# Side-chain replacements in a minibinder against leucyl/phenylalanyl-tRNA--protein transferase

A tryptophan set between prolines marked the binding site on the target, bacterial leucyl/phenylalanyl-tRNA--protein transferase. Its loop and a nearby acidic loop faced a helical, 93-residue minibinder. All structures and outcomes were computed rather than measured, with each change judged by the score of a predicted interface.

Target sequence: MLLPFPADPDAAADDSLEGLVLAGGAATVENLVAAYSLGIFPWPVPEWPVLPWFCPPRRGILRLERLHVGRSLARVQRQSTWRISFNEAFEQVMRACRQQPRPGQDGTWITPQLLRGYTALHQAGYAHSVEVWEGPTLVGGLYGVAVQGVFAGESMFHYRPNASKLALLALTDALRRQGVGLLDIQQLTPHLAALGAEEVSRHEFLALLAHEQAAGRTLHFGA

Starting binder: GPYFLYKELIKGSEEAVDEVIALLERLKEEDPELYEKVMRTYERFVEKTGGAFEDDREALRYFFIFLFKVAIERGEFDFDNDSIEDFLKLFFR

Modelled complex:
């Protein structure tokens, strides 16, 4: 059942509840596509019987023109012998992200419902992965969602130092080649801030989202 | 402490929900301003979740699970050393 997402998430989100827009429904392809087109995403809460959907008051973004690659990371990228691919192992990447340790919890934020929903989203062409391989071994990666020409980075992992950063650089490279100006990262982290990411208000984010959507791009990943 | 309460709420312990209710009753008497902030936010939580929960006990359980999840993500609270009241004071400051 398609959820009744509000046309104006800025007006509908409750900031005392971290930008909660509504709760209900399932992580279906149609709900996920509708949500991401409006800047809304699911953020599961443990044991809740319903899926909550958020558009937070502060949003992490990376303006791709402002990407900063320091000398140390640039050297790692030049010297790496690891192979980078797109969409070769989406479910394996998502499971690896699910298995990353979380402070103060035994479980993962990526629930079985989200795993199924995002795998279906990948099969429908809306979710994508980046893989970093050391020989046959997956050593890092990331996944995200591309809807209406906007990429939302969901999660990343690494088993080797810098592997997730190499995946991110490959993603930003692919996005820039397609003329994309914005990467939605939802939540700013110190390591993403070091790469030039910033935090903006929900109002500013939604304006940036609409601007990128107006370009009418269909994003492709591979080769 | 608060981490133990969080884990018991996740498990569905009725005793954990009783502890939340008892805490709110103490707070109403001892810190009515904080109590009102907590309950106002709880009322908005119930509204935004569209009556998805069977009763107030279930809604309070999931509300506190949500508060703990947010606090963990913020990284601002010492779950091992502070009280549940300290947690609420920080969350609703």
């Amino acid at each position: 059942m398609l959820l009744p997402f509000p046309a104006d998430p800025d007006a509908a989100a409750d900031d005392s509840l971290e930008g909660l827009v509504l709760a209900g429904g399932a992580a279906t392809v149609e709900n996920l596509v509708a949500a991401y087109s409006l800047g809304i995403f699911p953020w599961p809460v443990p044991e809740w019987p319903v899926l909550p959907w958020f558009c937070p008051p502060r949003r992490g973004i990376l303006r791709l023109e402002r990407l900063h690659v320091g000398r140390s990371l640039a050297r790692v990228q030049r010297q790496s012998t690891w192979r980078i691919s797109f969409n070769e192992a989406f479910e394996q990447v998502m499971r690896a992200c699910r298995q990353q340790p979380r402070p103060g919890q035994d479980g993962t934020w990526i629930t079985p419902q989200l795993l199924r929903g995002y795998t279906a989203l990948h099969q429908a062409g809306y979710a994508h992965s980046v893989e970093v391989w050391e020989g046959p071994t997956l050593v890092g990666g990331l996944y995200g969602v591309a809807v209406q020409g906007v990429f939302a980075g969901e999660s990343m992992f690494h088993y080797r130092p810098n592997a997730s950063k190499l995946a991110l650089l490959a993603l930003t490279d692919a996005l820039r080649r397609q003329g994309v100006g914005l990467l939605d990262i939802q939540q700013l982290t110190p390591h993403l801030a070091a790469l030039g990411a910033e935090e903006v208000s929900r109002h500013e984010f939604l304006a940036l989202l609409a601007h990128e959507q107006a370009a009418g791009r269909t994003l492709h990943f591979g080769a | 402490g608060p981490y133990f309460l969080y884990k018991e709420l996740i498990k569905g312990s009725e005793e954990a929900v009783d502890e939340v209710i008892a805490l709110l009753e103490r707070l109403k008497e001892e810190d009515p301003e904080l109590y009102e902030k907590v309950m106002r936010t709880y009322e908005r939580f119930v509204e935004k979740t569209g009556g998805a929960f069977e009763d107030d006990r279930e809604a309070l359980r999931y509300f506190f699970i949500f508060l703990f999840k947010v606090a963990i993500e913020r990284g601002e609270f010492d779950f091992d050393n502070d009280s549940i009241e300290d947690f609420l004071k920080l969350f609703f400051r």

Each candidate was built from and compared with the current lead, initially the starting design. All replacements were in the binder.

## Y62E and I72F

With Y62E and I72F, the candidate was predicted to bind far worse. In helix 4, Tyr62 had lain against target Glu47, Trp48 and Pro49, while Ile72 only grazed target Gly104 and Gln105. A carboxylate beside Glu47 may have been unfavorable, but no reliable binding arrangement emerged.

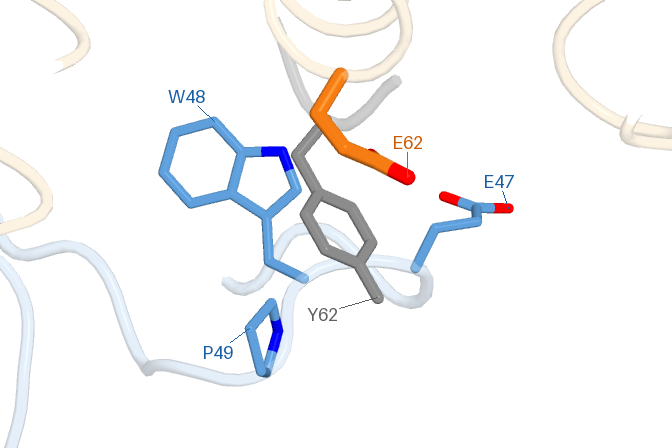
Y62E beside target Glu47, Trp48 and Pro49, with the old side chain gray, the new one orange and target residues blue. Here and below, any dashes link polar atoms that lie close in one sampled model; some don't hold up in repeat predictions, and the text doesn't count them.

## K48P and I72L

The pair K48P and I72L was far inferior by the score. Binder Lys48 had hydrogen-bonded to the backbone of target Ala12 and touched Asp14, Leu17 and Leu20. Proline cannot donate that bond and could have distorted helix 3, although the variant's placement was too uncertain to show this or the role of Leu72.

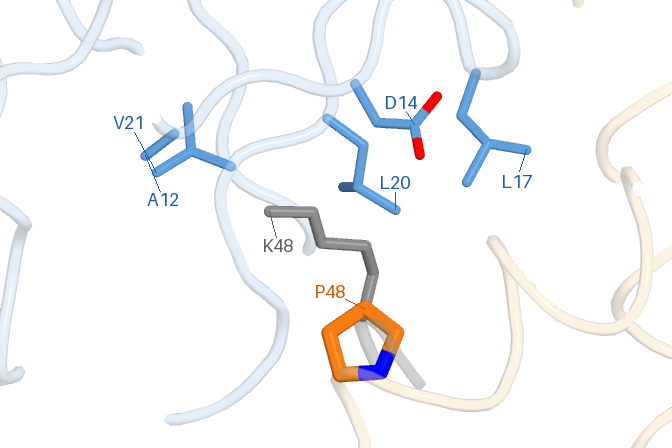
K48P, superimposed on the earlier pose, near target Ala12, Asp14, Leu17 and Leu20.

## I10R and F53R

The predicted effect of I10R with F53R was positive. In helix 1, Arg10 kept isoleucine's contacts with target Pro46 and Glu47 and added salt bridges to Glu47 and Asp106. Loop residue 53 lost its contact with target Pro49, so charge pairing at position 10 seemed the likelier benefit. This candidate became the current lead.

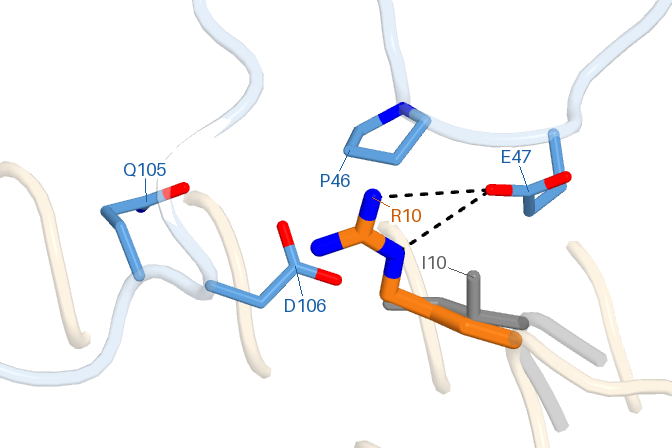
I10R near target Pro46, Glu47 and Asp106.

## K69F and I84L

Combining K69F with I84L gave a design predicted to bind worse. Phe69, in helix 4, retained lysine's contacts with target Trp43, Val45 and Pro46 but lost its hydrogen bond to the Pro44 backbone. Binder Ile65 also separated from target Pro46 and Glu47. Position 84, in helix 5, had no stable target contact before or after.

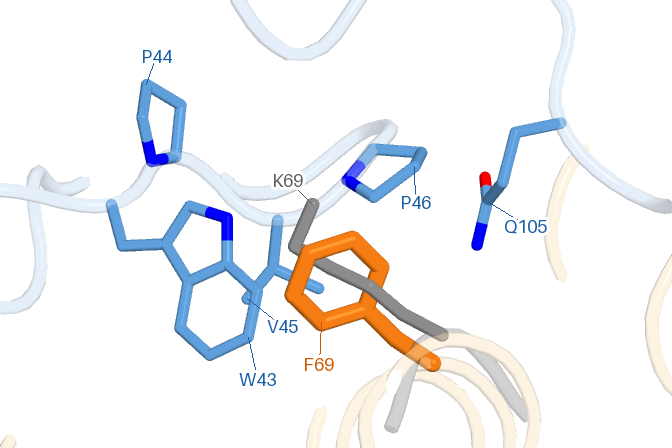
K69F beside target Trp43, Pro44, Val45 and Pro46.

## R53F and K69F

R53F together with K69F was superior by the score. The restored Phe53 met target Pro49 again, and Phe69 reached Gln105 as well as Trp43, Val45 and Pro46. Binder Tyr3 and Tyr6 gained hydrogen bonds to the target's Gly104 backbone and Gln105, respectively. Aromatic rings plausibly suited these nonpolar surfaces, though the opposite results with K69F suggested a dependence on context. The current lead now carried Arg10, Phe53 and Phe69.

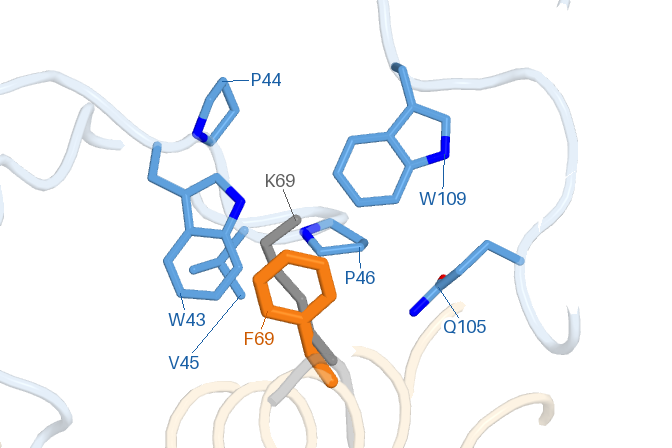
K69F with target Trp43, Val45, Pro46 and Gln105.

## T41V and T49S

T41V and T49S, both in helix 3, had a negative predicted effect. Val41 touched target Ser16 and Leu17 as threonine had. Ser49, a methyl group smaller than its predecessor, lost target Trp48 and scarcely reached Ala23, which may explain the decline.

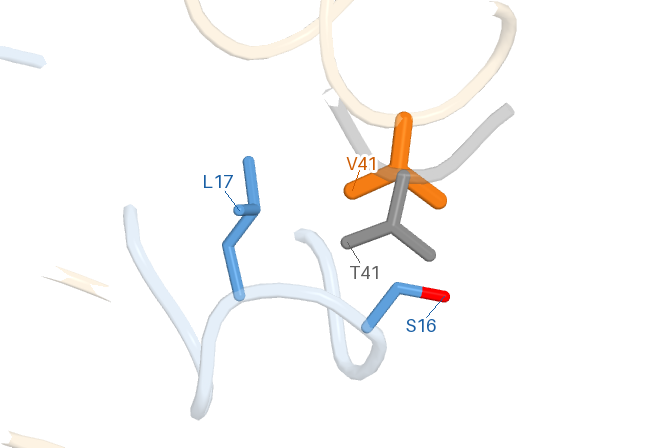
T41V next to target Ser16 and Leu17.

## I65T and E73Q

The candidate carrying I65T and E73Q was predicted to bind much worse. In helix 4, Thr65 traded isoleucine's packing against target Pro46 and Glu47 for a hydrogen bond to Trp48. Gln73 kept glutamate's contacts with target Trp43, Gln105 and Gln187 but, being neutral, lost the Arg102 salt bridge. Either loss could have mattered.

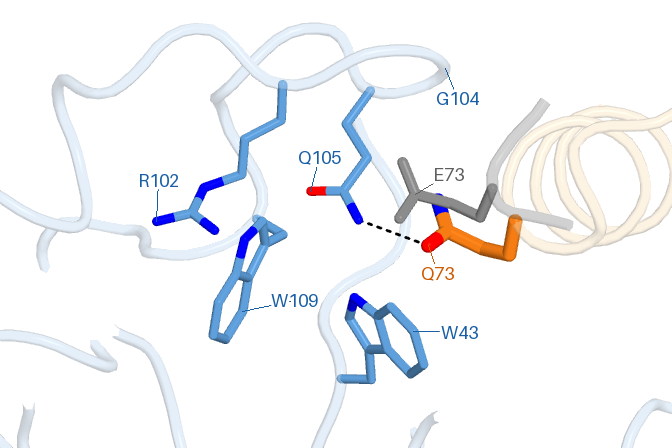
E73Q near target Trp43, Arg102 and Gln105.

## Y62M and F79Q

Y62M with F79Q left the score essentially unchanged. Met62 preserved tyrosine's contacts with target Glu47, Trp48 and Pro49, including the backbone hydrogen bond to Trp48, suggesting that a ring was dispensable. Gln79, in a loop, largely withdrew from target Gly104, which phenylalanine had touched. The current lead was retained.

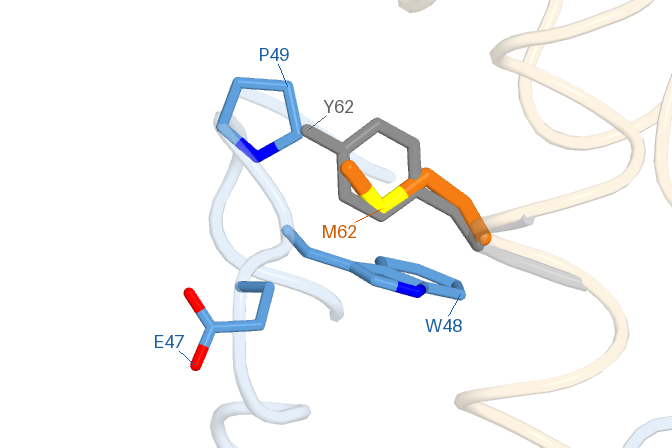
Y62M against target Glu47, Trp48 and Pro49.

## F63D and V70L

The predicted effect of F63D and V70L, in helix 4, was strongly negative. Asp63 lost phenylalanine's marginal contact with target Leu17, while Leu70 met Glu18 as valine had. These small differences did not explain the result. Replacing a large hydrophobic residue with a charge may have disturbed the binder's own packing.

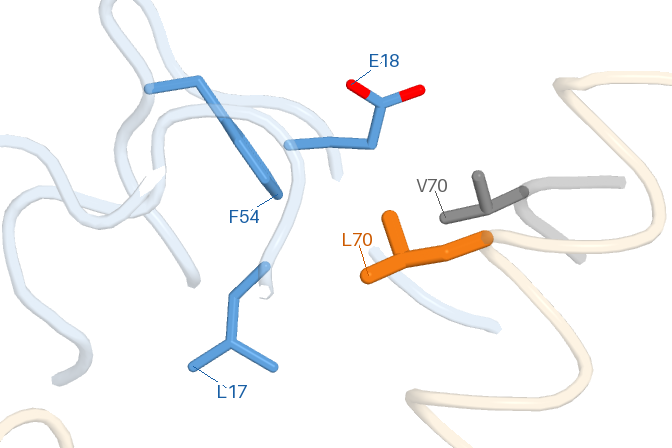
V70L near target Leu17, Glu18 and Phe54.

## R10S and E73V

R10S plus E73V was inferior by the score. Ser10 lost target Pro46 and the Glu47 salt bridge. Val73 still touched target Trp43 but gave up glutamate's polar links to Arg102, Gln105 and Gln187. Both side chains were probably too short to span these gaps, and neither was charged.

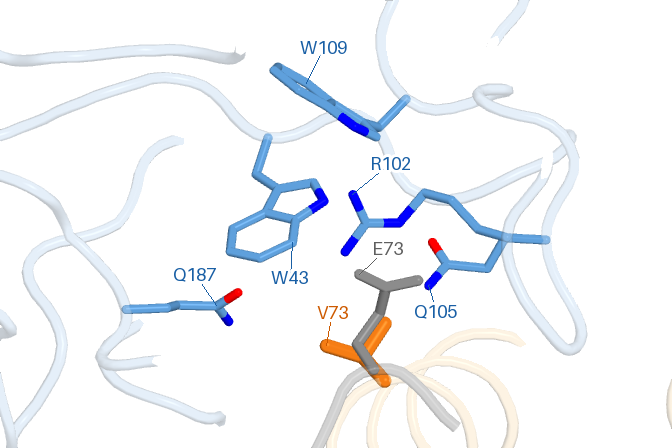
E73V with target Trp43, Arg102, Gln105 and Gln187.

## R10L and F66L

With R10L and F66L, predicted binding was about the same. Leu10 kept target Pro46 and Glu47 without the salt bridge, so bulk may have mattered as much as charge there. In helix 4, Leu66 held target Leu17 and Trp48 but lost the ring's contacts with Glu18, Val45 and Phe54. Neither replacement was adopted.

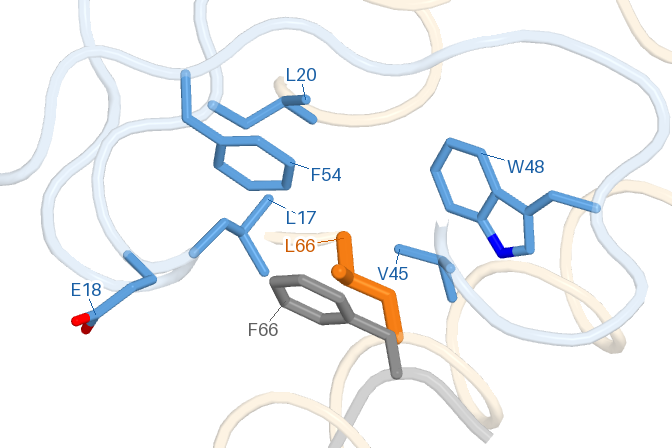
F66L among target Leu17, Glu18, Val45, Trp48 and Phe54.

## R10N and I72R

The R10N and I72R candidate was predicted to bind far worse. Asn10 still touched target Glu47 but lost the salt bridge and Pro46. Arg72 exchanged isoleucine's contacts with target Gly104 and Gln105 for a salt bridge to Asp106, and binder Tyr3 and Tyr6 lost their hydrogen bonds. The new ion pair apparently did not compensate.

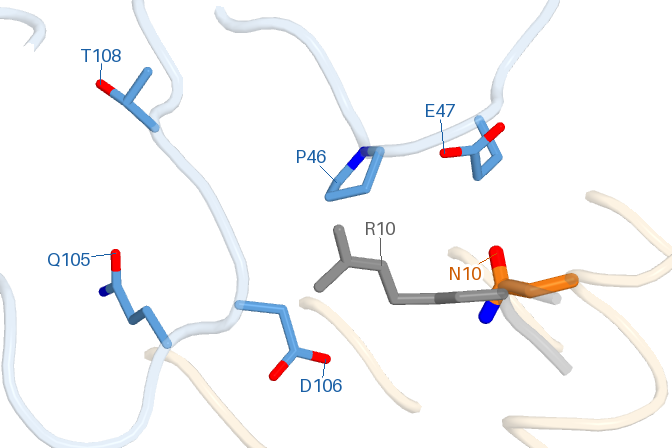
R10N near target Pro46, Glu47 and Asp106.

## A52F and I65T

A52F combined with I65T was far inferior by the score. Loop residue Phe52 added target Pro49 to alanine's Val50 contact. Thr65 again hydrogen-bonded to target Trp48 while losing Pro46 and Glu47. Large declines in both Thr65 candidates suggested a preference for a nonpolar side chain, though I65T was never tested alone.

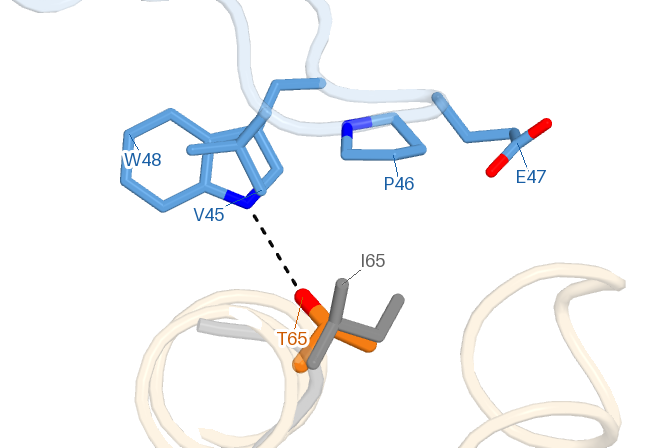
I65T beside target Pro46, Glu47 and Trp48.

## R44Y and I72W

R44Y and I72W together had a large negative predicted effect. In helix 3, Tyr44 touched target Asp14 but could not reproduce arginine's salt bridge. Trp72 kept target Gly104 and lost Gln105. Every candidate altered at position 72 fared far worse, hinting that isoleucine's shape mattered, although each carried a second change.

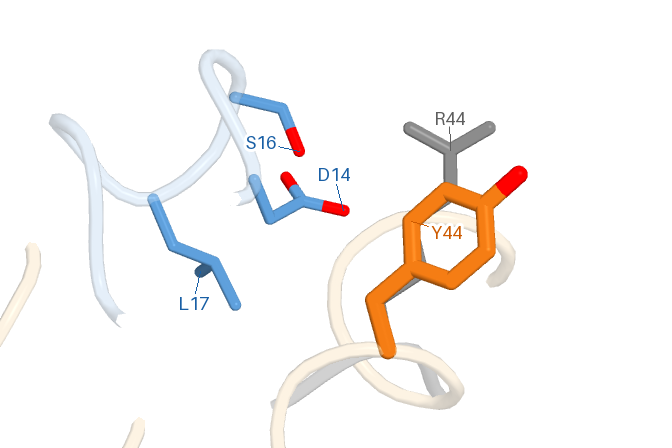
R44Y near target Asp14, Ser16 and Leu17.

## F45L and Y62D

The design with F45L and Y62D was predicted to bind worse. Leu45, in helix 3, preserved phenylalanine's contacts with target Leu17 and Trp48. Asp62 kept the Trp48 interactions but lost Glu47 and Pro49. Alongside the glutamate and methionine results, this suggested that position 62 preferred a large, uncharged side chain.

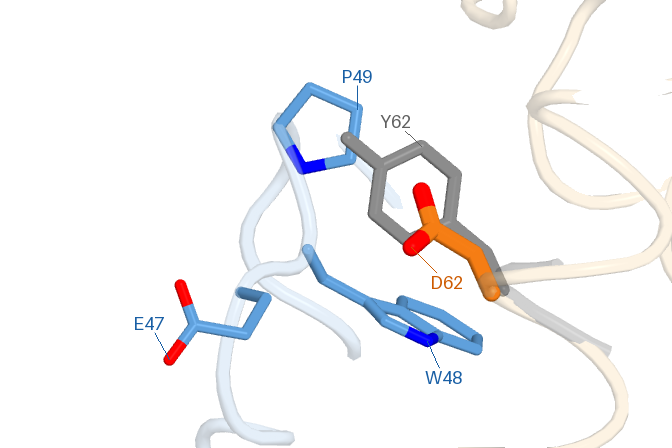
Y62D beside target Glu47, Trp48 and Pro49.

## Y6S and T41N

Y6S with T41N was markedly inferior by the score. In helix 1, Ser6 lost tyrosine's hydrogen bond to target Gln105, and binder Tyr3 left Gly104. Asn41 replaced threonine's packing against target Ser16 and Leu17 with a hydrogen bond to Ser16. Lost reach and lost nonpolar contact may both have contributed.

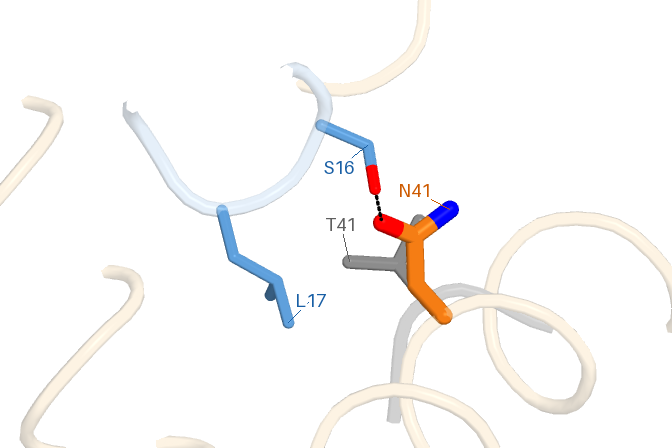
T41N next to target Ser16 and Leu17.

## The final design and the target's preferences

The best design came from the R53F and K69F candidate and differed from the start only by I10R and K69F. It had a confidently modelled interface and was predicted to bind far better than the starting binder.

Final binder: GPYFLYKELRKGSEEAVDEVIALLERLKEEDPELYEKVMRTYERFVEKTGGAFEDDREALRYFFIFLFFVAIERGEFDFDNDSIEDFLKLFFR

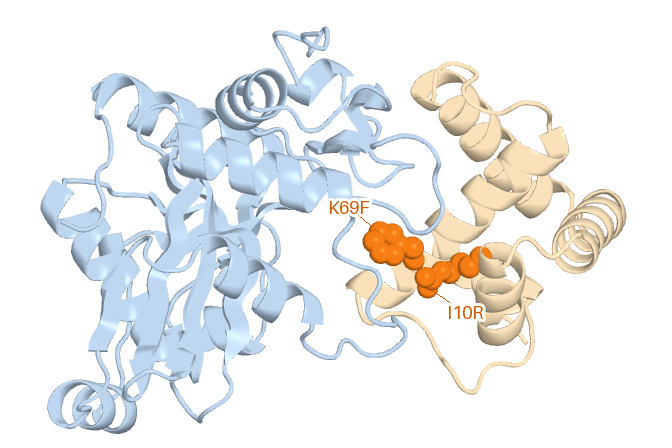
The final complex, with the target pale blue, the binder pale orange and the side chains changed from the start as orange spheres.

The predictions favored largely nonpolar coverage of the target's Trp43–Val50 loop and Leu17, supplied by binder Phe45, Thr49, Phe53, Tyr62, Ile65, Phe66 and Phe69. Methionine at 62 and leucine at 66 appeared tolerable. Position 10 suited a bulky side chain, arginine or leucine, that reached target Pro46 and Glu47.

Around this surface, the favored design paired binder Arg44 with target Asp14 and binder Glu73 with target Arg102, while binder Lys48 bonded to the target's Ala12 backbone. Binder Tyr3, Tyr6 and Ile72 engaged target Gly104 and Gln105.

Because replacements came in pairs, these individual preferences remained inferences. The predictions argued against acidic residues at binder positions 62 and 63, proline at 48, small polar residues at 6, 10, 49 and 65, changes at 41 and 72, and loss of charge at 44 or 73.